# Antibody Fv replacements against ribonuclease VapC

The target is ribonuclease VapC from Actinomycetes. The site combines its N-terminal loop with two helices and the loops and strands that follow them.

Target sequence: MMTSPMLLDINVLVALSWDQHVHHGVAHERFAQLTEWSTCPVTEAGLVRVLMTESAVGRVVTGAEALGQLAALRTVTGWGFLHDDASLADSVIDLRVLMGRRQVTDLHLVNLAARNGRKLATFDAGLRESLVPADRAWVEVWSA

Starting antibody Fv: VH: EVTLKESGPALVKPTQTLTLTCTFSGFSLSEGGAAVGWIRQPPGKALEWLANIYSSDNKYYNPSLKNRLTISKDTSKNQVVLTMTNMDPVDTATYYCARLGFRKLDVWGQGTMVTVSS VL: DIQMTQSPSSLSASVGDRVTITCLASEDVIFYLAWYQQKPGKAPKLLIYAISKLQSGVPSRFSGSGSGTDYTLTISSLQPEDFATYYCQQSFRTPLTFGGGTKVEIK

A model of the two together, with the target as the first chain:
């Protein structure tokens, strides 16, 4: 059986895109097992923002460089785009777990993935653990 | 057991459109995580990738073929169809379909020879 | 496009010899490198994927190695059934690309 298609969380995209990332090798080992994978507007914008954050990547990255890396990422085999059409007001996951503002983007991405029949791939085990048990199947945690 | 088989005409005249069908069994494109690709090989020459179609219906084509290619699937029949327009004698080749899984072409059809001549 | 350059284009070797085929990629392909064997008149057969992982049913005399842009297929003790053409292939970026092939002939 082929692995399920996945929406890649921002932290996974950063790990794949930046060769000095501590998880770069692990990210590519796990990514090699995917036939299909996706980005969405939030994850693409998040990738660009993180790449342009000097403290995160250890050097100055221009907007043109970051956008060039995003464009190159979309040529990697099996890429697909999920339109951002899943509202938190109309969620397929249990949002009673929303306790803090820092969860909002994570829960949005889980909801978007779930509505598209995808899992969210992330390095953040805390995200998966914060969901009700029934919703945890929508998240795959990649371990280092 | 996973199998794929190519079918289509053995002879095509220049300028005509080639239609090839890949019929497969042992897996489905109605579930996520699978893809089928087309590869050709001119006699005595190297392999050339043509197109992929994924279970999501995402499609990718070799840009060197200038939009001559169209790929589609019929998941209920376990078929993938490739069309290639404006055939030329340089397109004479064996055409293969293959399953793409885990970023490898792990099962190939036997291939079908297509000759383009007047 | 990622270009894949194989060398040599052909070689002759005796049964029992160690054979090495190289593949150079025009840019880093990370782990997304495979090797195929093709016998005359037959479809290609996957030997190695993810640089060094043996496909099920492939003899252990076949091995793959490399990183970045430089990759190697090794046959540790050439057998008569290994007469074939070998292709490397990257599946990192579209278009998927193959090397030009290496024809292995048994002396």
């Amino acid at each position: 059986m082929m692995t399920s298609p996945m929406l890649l969380d921002i932290n996974v995209l950063v790990a794949l895109s930046w060769d000095q990332h501590v998880h770069h090798g692990v990210a590519h080992e796990r990514f090699a097992q995917l036939t299909e994978w996706s980005t969405c507007p939030v994850t693409e914008a998040g990738l660009v923002r993180v790449l342009m954050t000097e403290s995160a990547v250890g050097r100055v990255v221009t907007g043109a460089e970051a956008l060039g890396q995003l464009a190159a990422l979309r040529t990697v085999t099996g890429w697909g785009f999920l339109h951002d059409d899943a509202s938190l007001a109309d969620s397929v996951i249990d949002l009673r777990v929303l306790m803090g503002r820092r969860q909002v983007t994570d829960l949005h991405l889980v909801n978007l993935a779930a509505r598209n029949g995808r899992k969210l791939a992330t390095f953040d085990a805390g995200l998966r653990e914060s969901l009700v048990p029934a919703d945890r199947a929508w998240v795959e945690v990649w371990s280092a | 057991e996973v199998t794929l088989k190519e079918s289509g005409p053995a002879l095509v005249k220049p300028t005509q459109t080639l239609t090839l069908t890949c019929t497969f069994s042992g897996f489905s494109l109605s579930e996520g995580g699978a893809a089928v690709g087309w590869i050709r090989q001119p006699p005595g020459k190297a392999l050339e990738w043509l197109a992929n179609i994924y279970s999501s219906d995402n499609k990718y084509y070799n840009p060197s073929l200038k939009n001559r290619l169209t790929i589609s699937k019929d998941t209920s029949k376990n078929q993938v169809v490739l069309t290639m327009t404006n055939m030329d004698p340089v397109d004479t080749a064996t055409y293969y379909c293959a399953r793409l899984g885990f970023r490898k072409l792990d099962v190939w059809g036997q291939g079908t020879m297509v000759t383009v001549s007047s | 496009d990622i270009q894949m350059t194989q060398s040599p284009s052909s070689l002759s070797a005796s049964v029992g010899d160690r054979v090495t085929i190289t593949c150079l990629a025009s840019e880093d392909v990370i782990f997304y490198l495979a090797w195929y064997q093709q016998k005359p008149g037959k479809a290609p057969k996957l030997l190695i994927y993810a640089i060094s992982k043996l496909q099920s049913g492939v003899p252990s005399r076949f091995s793959g190695s490399g990183s970045g842009t430089d990759y190697t297929l090794t046959i540790s003790s050439l057998q008569p059934e290994d007469f074939a053409t070998y292709y490397c292939q990257q599946s990192f970026r579209t278009p998927l690309t193959f090397g030009g092939g290496t024809k292995v002939e048994i002396k």

Every structure and change in binding described here is computed rather than measured. Binder residues carry HC (heavy chain) or LC (light chain), and all others belong to the target. Numbering runs sequentially along each chain.

In the starting model, CDR-H2 meets target E36, G78 and W79, while CDR-H3 reaches the N-terminus, F31 to T35, and T77. CDR-L1 lies near H28, and CDR-L3 follows T75 to T77.

## HC G32→E/Y54→L

HC G32→E/Y54→L is expected to lower affinity relative to the start. HC G32 only grazes the target's N-terminal loop, whereas HC Y54 rests against T35, E36 and G78 and hydrogen-bonds to the G78 backbone. Losing the tyrosine may be the cost, but the mutant has no reliable pose and neither replacement is isolated.

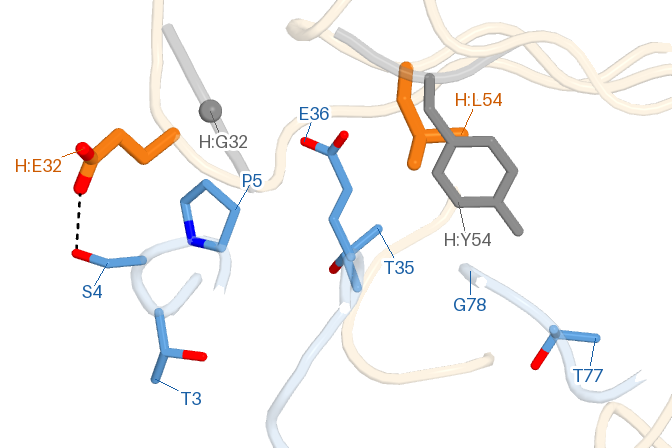
HC G32→E/Y54→L near target P5, T35, E36 and G78, with old side chains gray, new ones orange and target residues blue. Each close-up shows one of several predicted models, with close polar atoms joined by dashes; the description keeps to bonds found in a majority of the models.

## HC Y54→F/LC S91→A

Here HC Y54→F/LC S91→A lowers predicted binding. Each replacement removes a hydroxyl. HC Y54 uses its hydroxyl to reach target G78, while LC S91 bonds to T77 through its backbone, which alanine retains. That makes the tyrosine the likelier loss, although the mutant cannot be placed reliably.

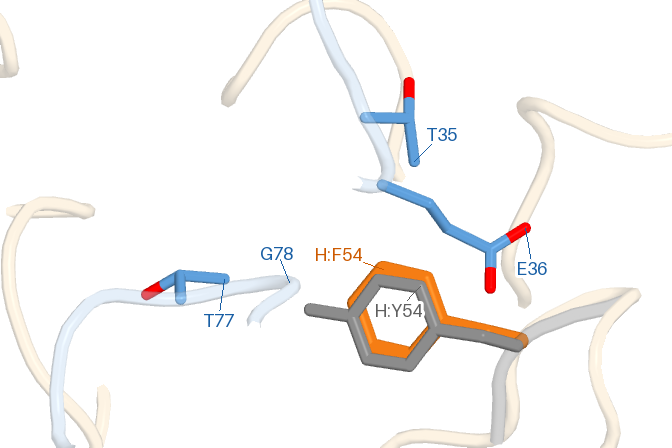
HC Y54→F beside target T35, E36 and G78.

## HC S56→Y/N58→L

Versus the running best, HC S56→Y/N58→L is predicted to bind worse. HC S56 hydrogen-bonds to target E36, and HC N58 skims E36, W79 and G80. The new arrangement is uncertain, but bulkier, less polar side chains may be poor neighbors for the E36 carboxylate.

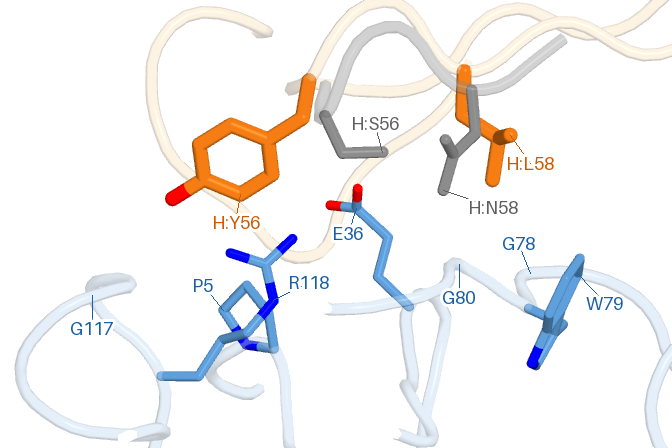
HC S56→Y/N58→L near target E36, W79 and G80.

## HC Y54→L/R103→L

HC Y54→L/R103→L disfavors modelled binding. Besides removing the tyrosine, it takes away an arginine that hydrogen-bonds to the target backbone at F31, L34 and T77. Leucine side chains cannot make such bonds. No dependable pose emerges, and either replacement could be responsible.

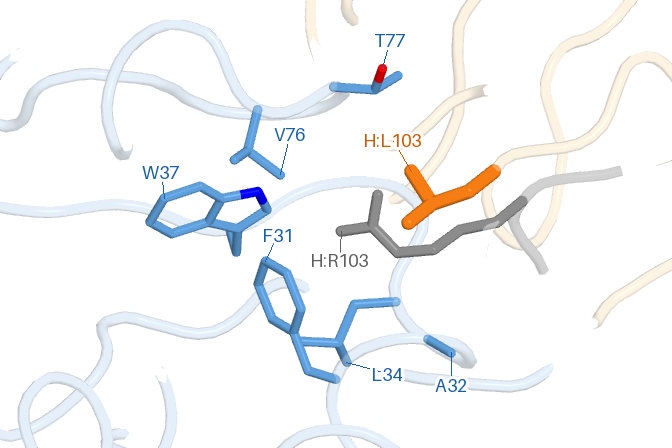
HC R103→L among target F31, A32, L34 and T77.

## HC F102→R

HC F102→R is expected to raise affinity greatly, and this mutant becomes the running best. The phenylalanine lies against target M2, T3 and Q33. Arginine keeps the Q33 contact and the backbone hydrogen bond to T35, but adds no contact that explains the gain. A flexible, charged side chain may simply suit this partly polar spot better than a ring.

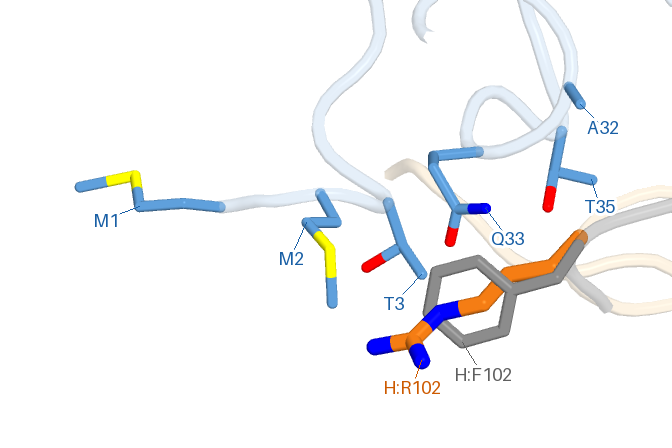
HC F102→R near target M2, T3, Q33 and T35.

## LC F92→N

Here LC F92→N sharply lowers predicted binding. LC F92 covers target V76 and pairs backbone to backbone with T77. Asparagine could in principle keep that pairing, yet the mutant has no trustworthy pose. The large hydrophobic ring probably helps seat CDR-L3.

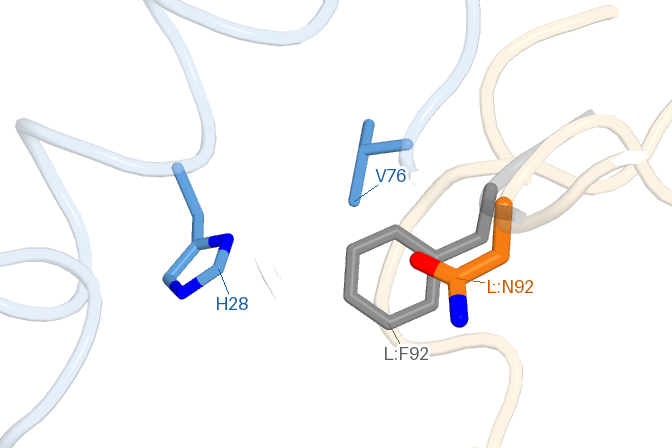
LC F92→N beside target H28 and V76.

## HC S55→K/R102→Y

Versus the running best, HC S55→K/R102→Y is predicted to bind far worse. HC K55, like the serine, only brushes target E36. HC Y102 keeps the Q33 contact and bonds to the M1 backbone, but loses the hydrogen bond to T35. Elsewhere, HC Y54 loses its bond to G78, while LC T94 gains one to T75. This fits a penalty for rings at HC 102, though the lysine may contribute.

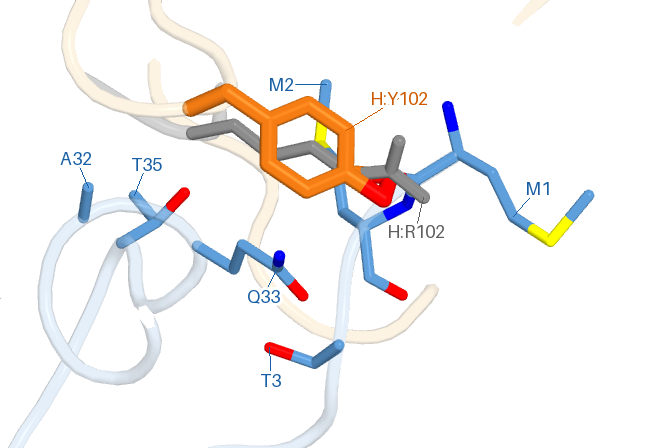
HC R102→Y near target M1, Q33 and T35.

## HC S55→A/LC S91→R

HC S55→A/LC S91→R strongly disfavors computed binding. HC S55 has little target contact in the running best, whereas the LC S91 backbone bonds to T77. An arginine so close to the target may crowd the interface, but no reliable structure or single replacement confirms this.

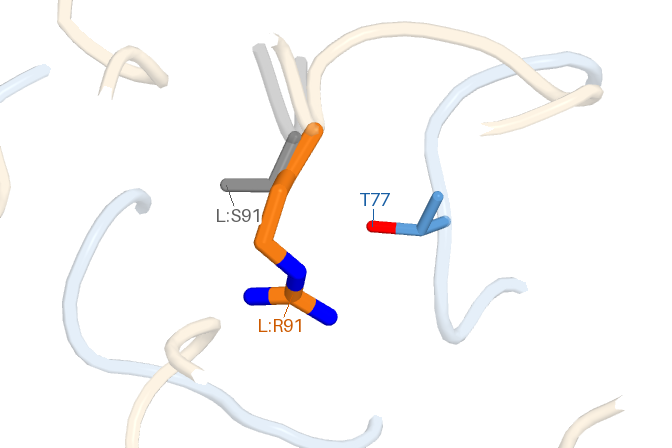
LC S91→R beside target T77.

## HC R103→W/LC F31→I

HC R103→W/LC F31→I is expected to raise affinity, and both replacements carry forward. Like the arginine, HC W103 contacts target F31 and A32 and bonds to the F31 and L34 backbone. It adds a bond to A32 and trades hydrogen bonding at T77 for packing against V76 and T77.

LC I31 keeps the H28 contact but gives up E29. Nearby, LC Y32 settles against H28 and LC F92 adds a backbone bond to T77. Broader packing by the indole is a plausible cause, though the pair shares the credit.

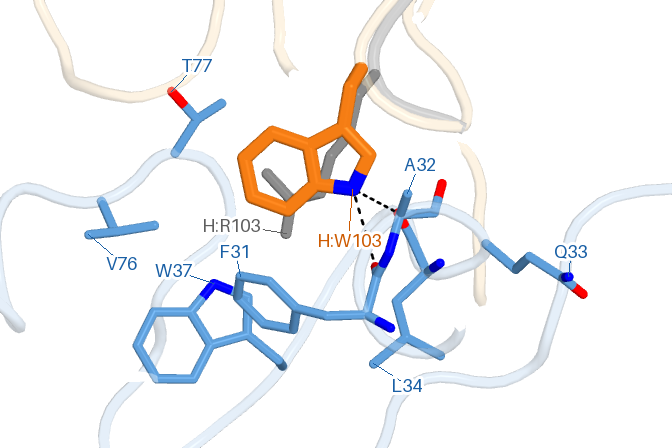
HC R103→W among target F31, A32, L34, V76 and T77.

## LC I31→K

Here LC I31→K greatly lowers predicted binding. The isoleucine leans on target H28, while lysine finds no stable partner. The heavy chain is affected too: HC R102 loses its bond to T35, and HC W103 loses its hold on target F31. A hydrophobic contact here may therefore steady the wider interface.

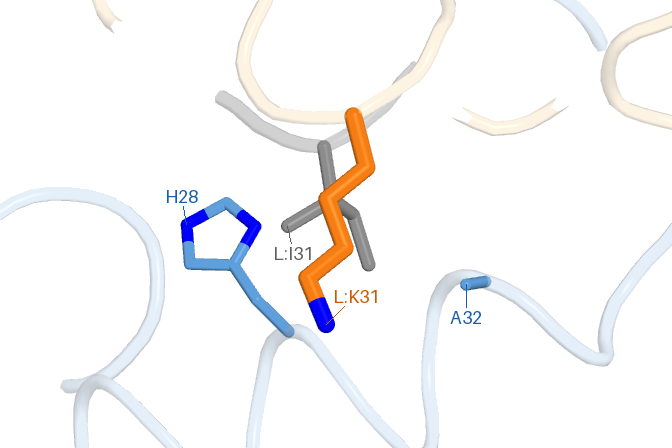
LC I31→K near target H28 and A32.

## HC G33→N

Versus the running best, HC G33→N is predicted to bind about equally well and is not kept. The glycine backbone bonds to target T35 and E36. Asparagine adds side-chain bonds to the T3, T35 and E36 backbone and nestles against T3 to P5. These extra contacts bring no clear gain, perhaps because burying an amide costs its bonds to water.

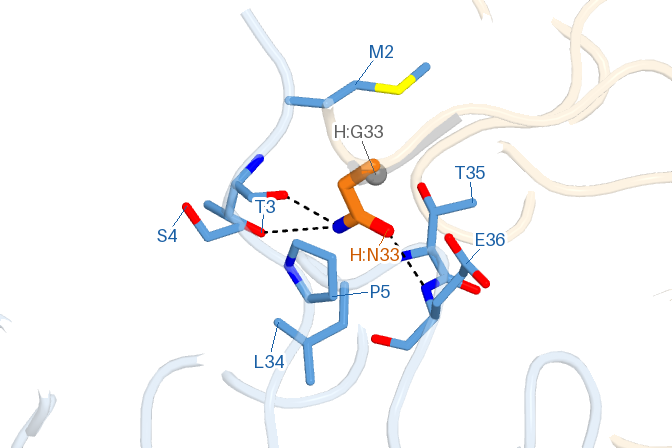
HC G33→N near target T3, S4, P5, T35 and E36.

## HC R102→K/LC T94→D

HC R102→K/LC T94→D has a roughly neutral influence on modelled binding, so the running best stands. Lysine preserves the contacts with target Q33 and T35 and also reaches M2. LC D94 keeps the backbone pairing with T75 but moves its side-chain hydrogen bond from T75 to T77. Both appear tolerated, unless their effects cancel.

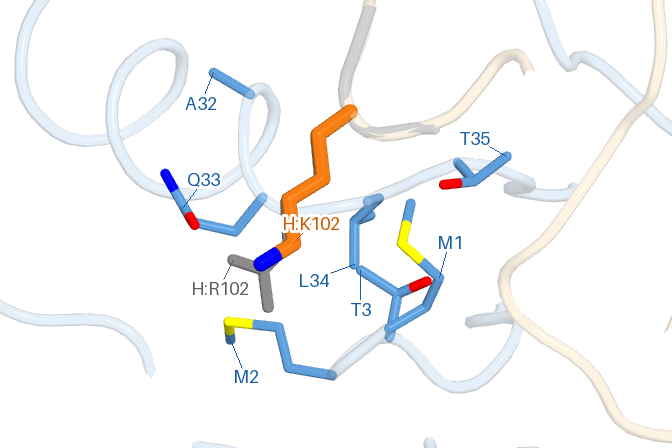
HC R102→K near target M2, Q33 and T35.

## HC G32→L

HC G32→L is expected to lower affinity. Glycine makes only glancing contact, whereas leucine presses against target P5, so the contacts do not explain the decline. CDR-H1 may need glycine's small size or backbone freedom, which would also fit the mutant containing HC G32→E.

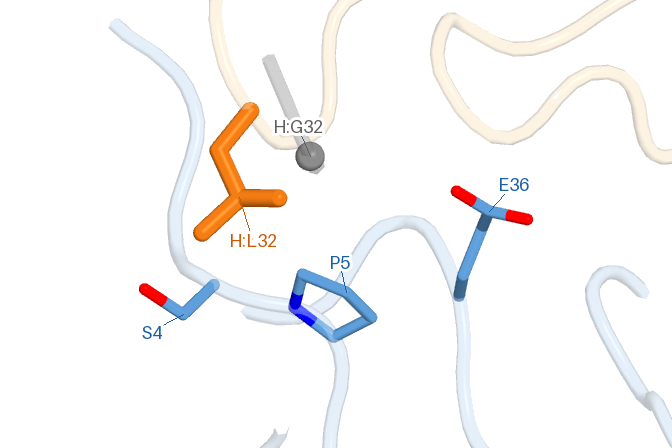
HC G32→L beside target S4, P5 and E36.

## HC Y60→R/LC F92→W

Here HC Y60→R/LC F92→W raises predicted binding, and both replacements join the running best. HC R60 keeps the bond to the target W79 backbone and now also lies against that residue, while HC N58 gains a bond to it. LC W92 retains the V76 and T77 contacts and extends to target H28 and F31, as LC Y32 loses contact with the latter. Either replacement's added packing could account for the gain.

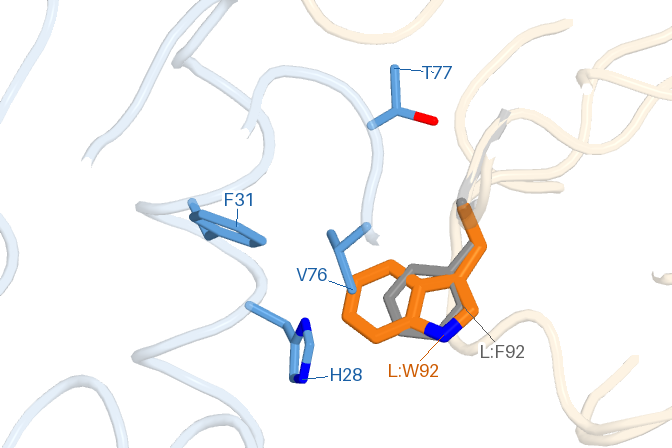
LC F92→W among target H28, F31, V76 and T77.

## HC G101→T/LC T94→N

Versus the running best, HC G101→T/LC T94→N is predicted to bind about as well and is not carried forward. HC 101 stays at the fringe, near target T35. LC N94 keeps the backbone pairing with T75 but loses threonine's other contacts, and LC R93 no longer rests on T75 and V76. The backbone seems to matter most at LC 94.

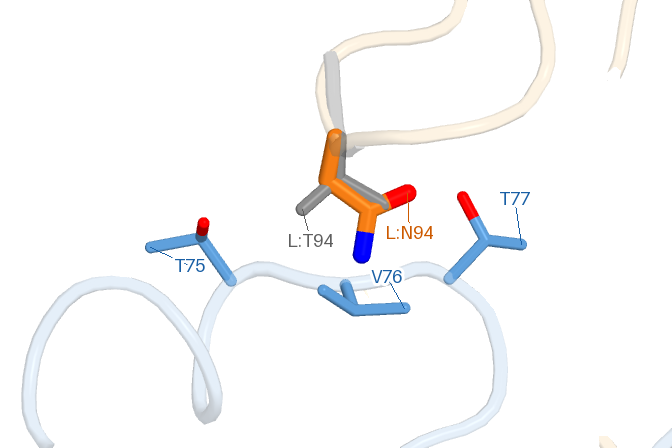
LC T94→N beside target T75, V76 and T77.

## LC Y32→F

LC Y32→F disfavors computed binding. Without its hydroxyl, the ring still touches target A32 but loses both its hydrogen bond and its packing with H28. LC I31 also loses H28, and a bond from HC W103 to A32 does not compensate. The hydroxyl probably holds CDR-L1 against the histidine.

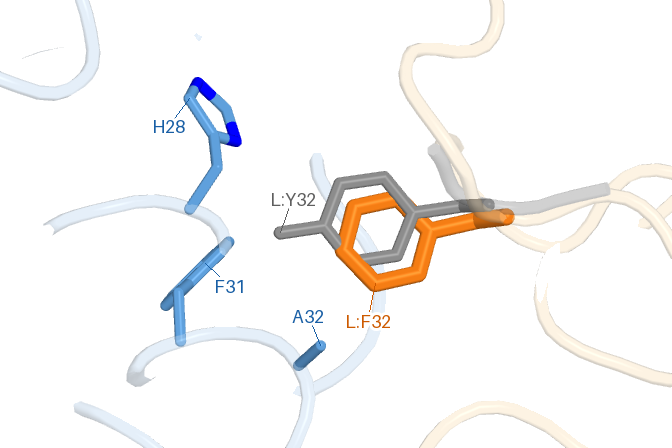
LC Y32→F near target H28, F31 and A32.

## HC Y60→R/F102→R/R103→W with LC F31→I/F92→W

The overall best combines these replacements. Its interface is modelled with confidence, and it is predicted to bind far better than the start.

Final sequence: VH: EVTLKESGPALVKPTQTLTLTCTFSGFSLSEGGAAVGWIRQPPGKALEWLANIYSSDNKRYNPSLKNRLTISKDTSKNQVVLTMTNMDPVDTATYYCARLGRWKLDVWGQGTMVTVSS VL: DIQMTQSPSSLSASVGDRVTITCLASEDVIIYLAWYQQKPGKAPKLLIYAISKLQSGVPSRFSGSGSGTDYTLTISSLQPEDFATYYCQQSWRTPLTFGGGTKVEIK

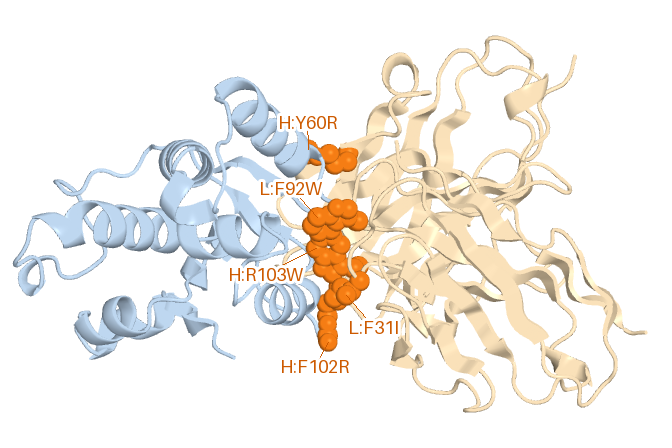
The whole final complex, with the target pale blue, the binder pale orange and side chains that differ from the start as orange spheres.

## What this target wants from a binder

The predictions favor hydrogen bonds to the target's backbone around F31 to T35 and T75 to W79, supported by aromatic packing on target F31 and V76. Tryptophans at HC 103 and LC 92 supply that packing, and arginine at HC 60 suits W79, although each is tested only alongside another replacement. The clearest isolated gain comes from arginine at HC 102, where lysine also appears acceptable.

Around target H28, the models prefer a hydrophobic residue at LC 31 and tyrosine at LC 32. They also favor glycine at HC 32 and, on paired evidence only, tyrosine at HC 54 and serines at HC 55, HC 56 and LC 91. HC 33, HC 101 and LC 94 show some latitude.

The predictions argue against lysine at LC 31, asparagine at LC 92, phenylalanine at LC 32 and added bulk at HC 32. Rings at HC 102 and bulky residues near target E36 are probably also best avoided.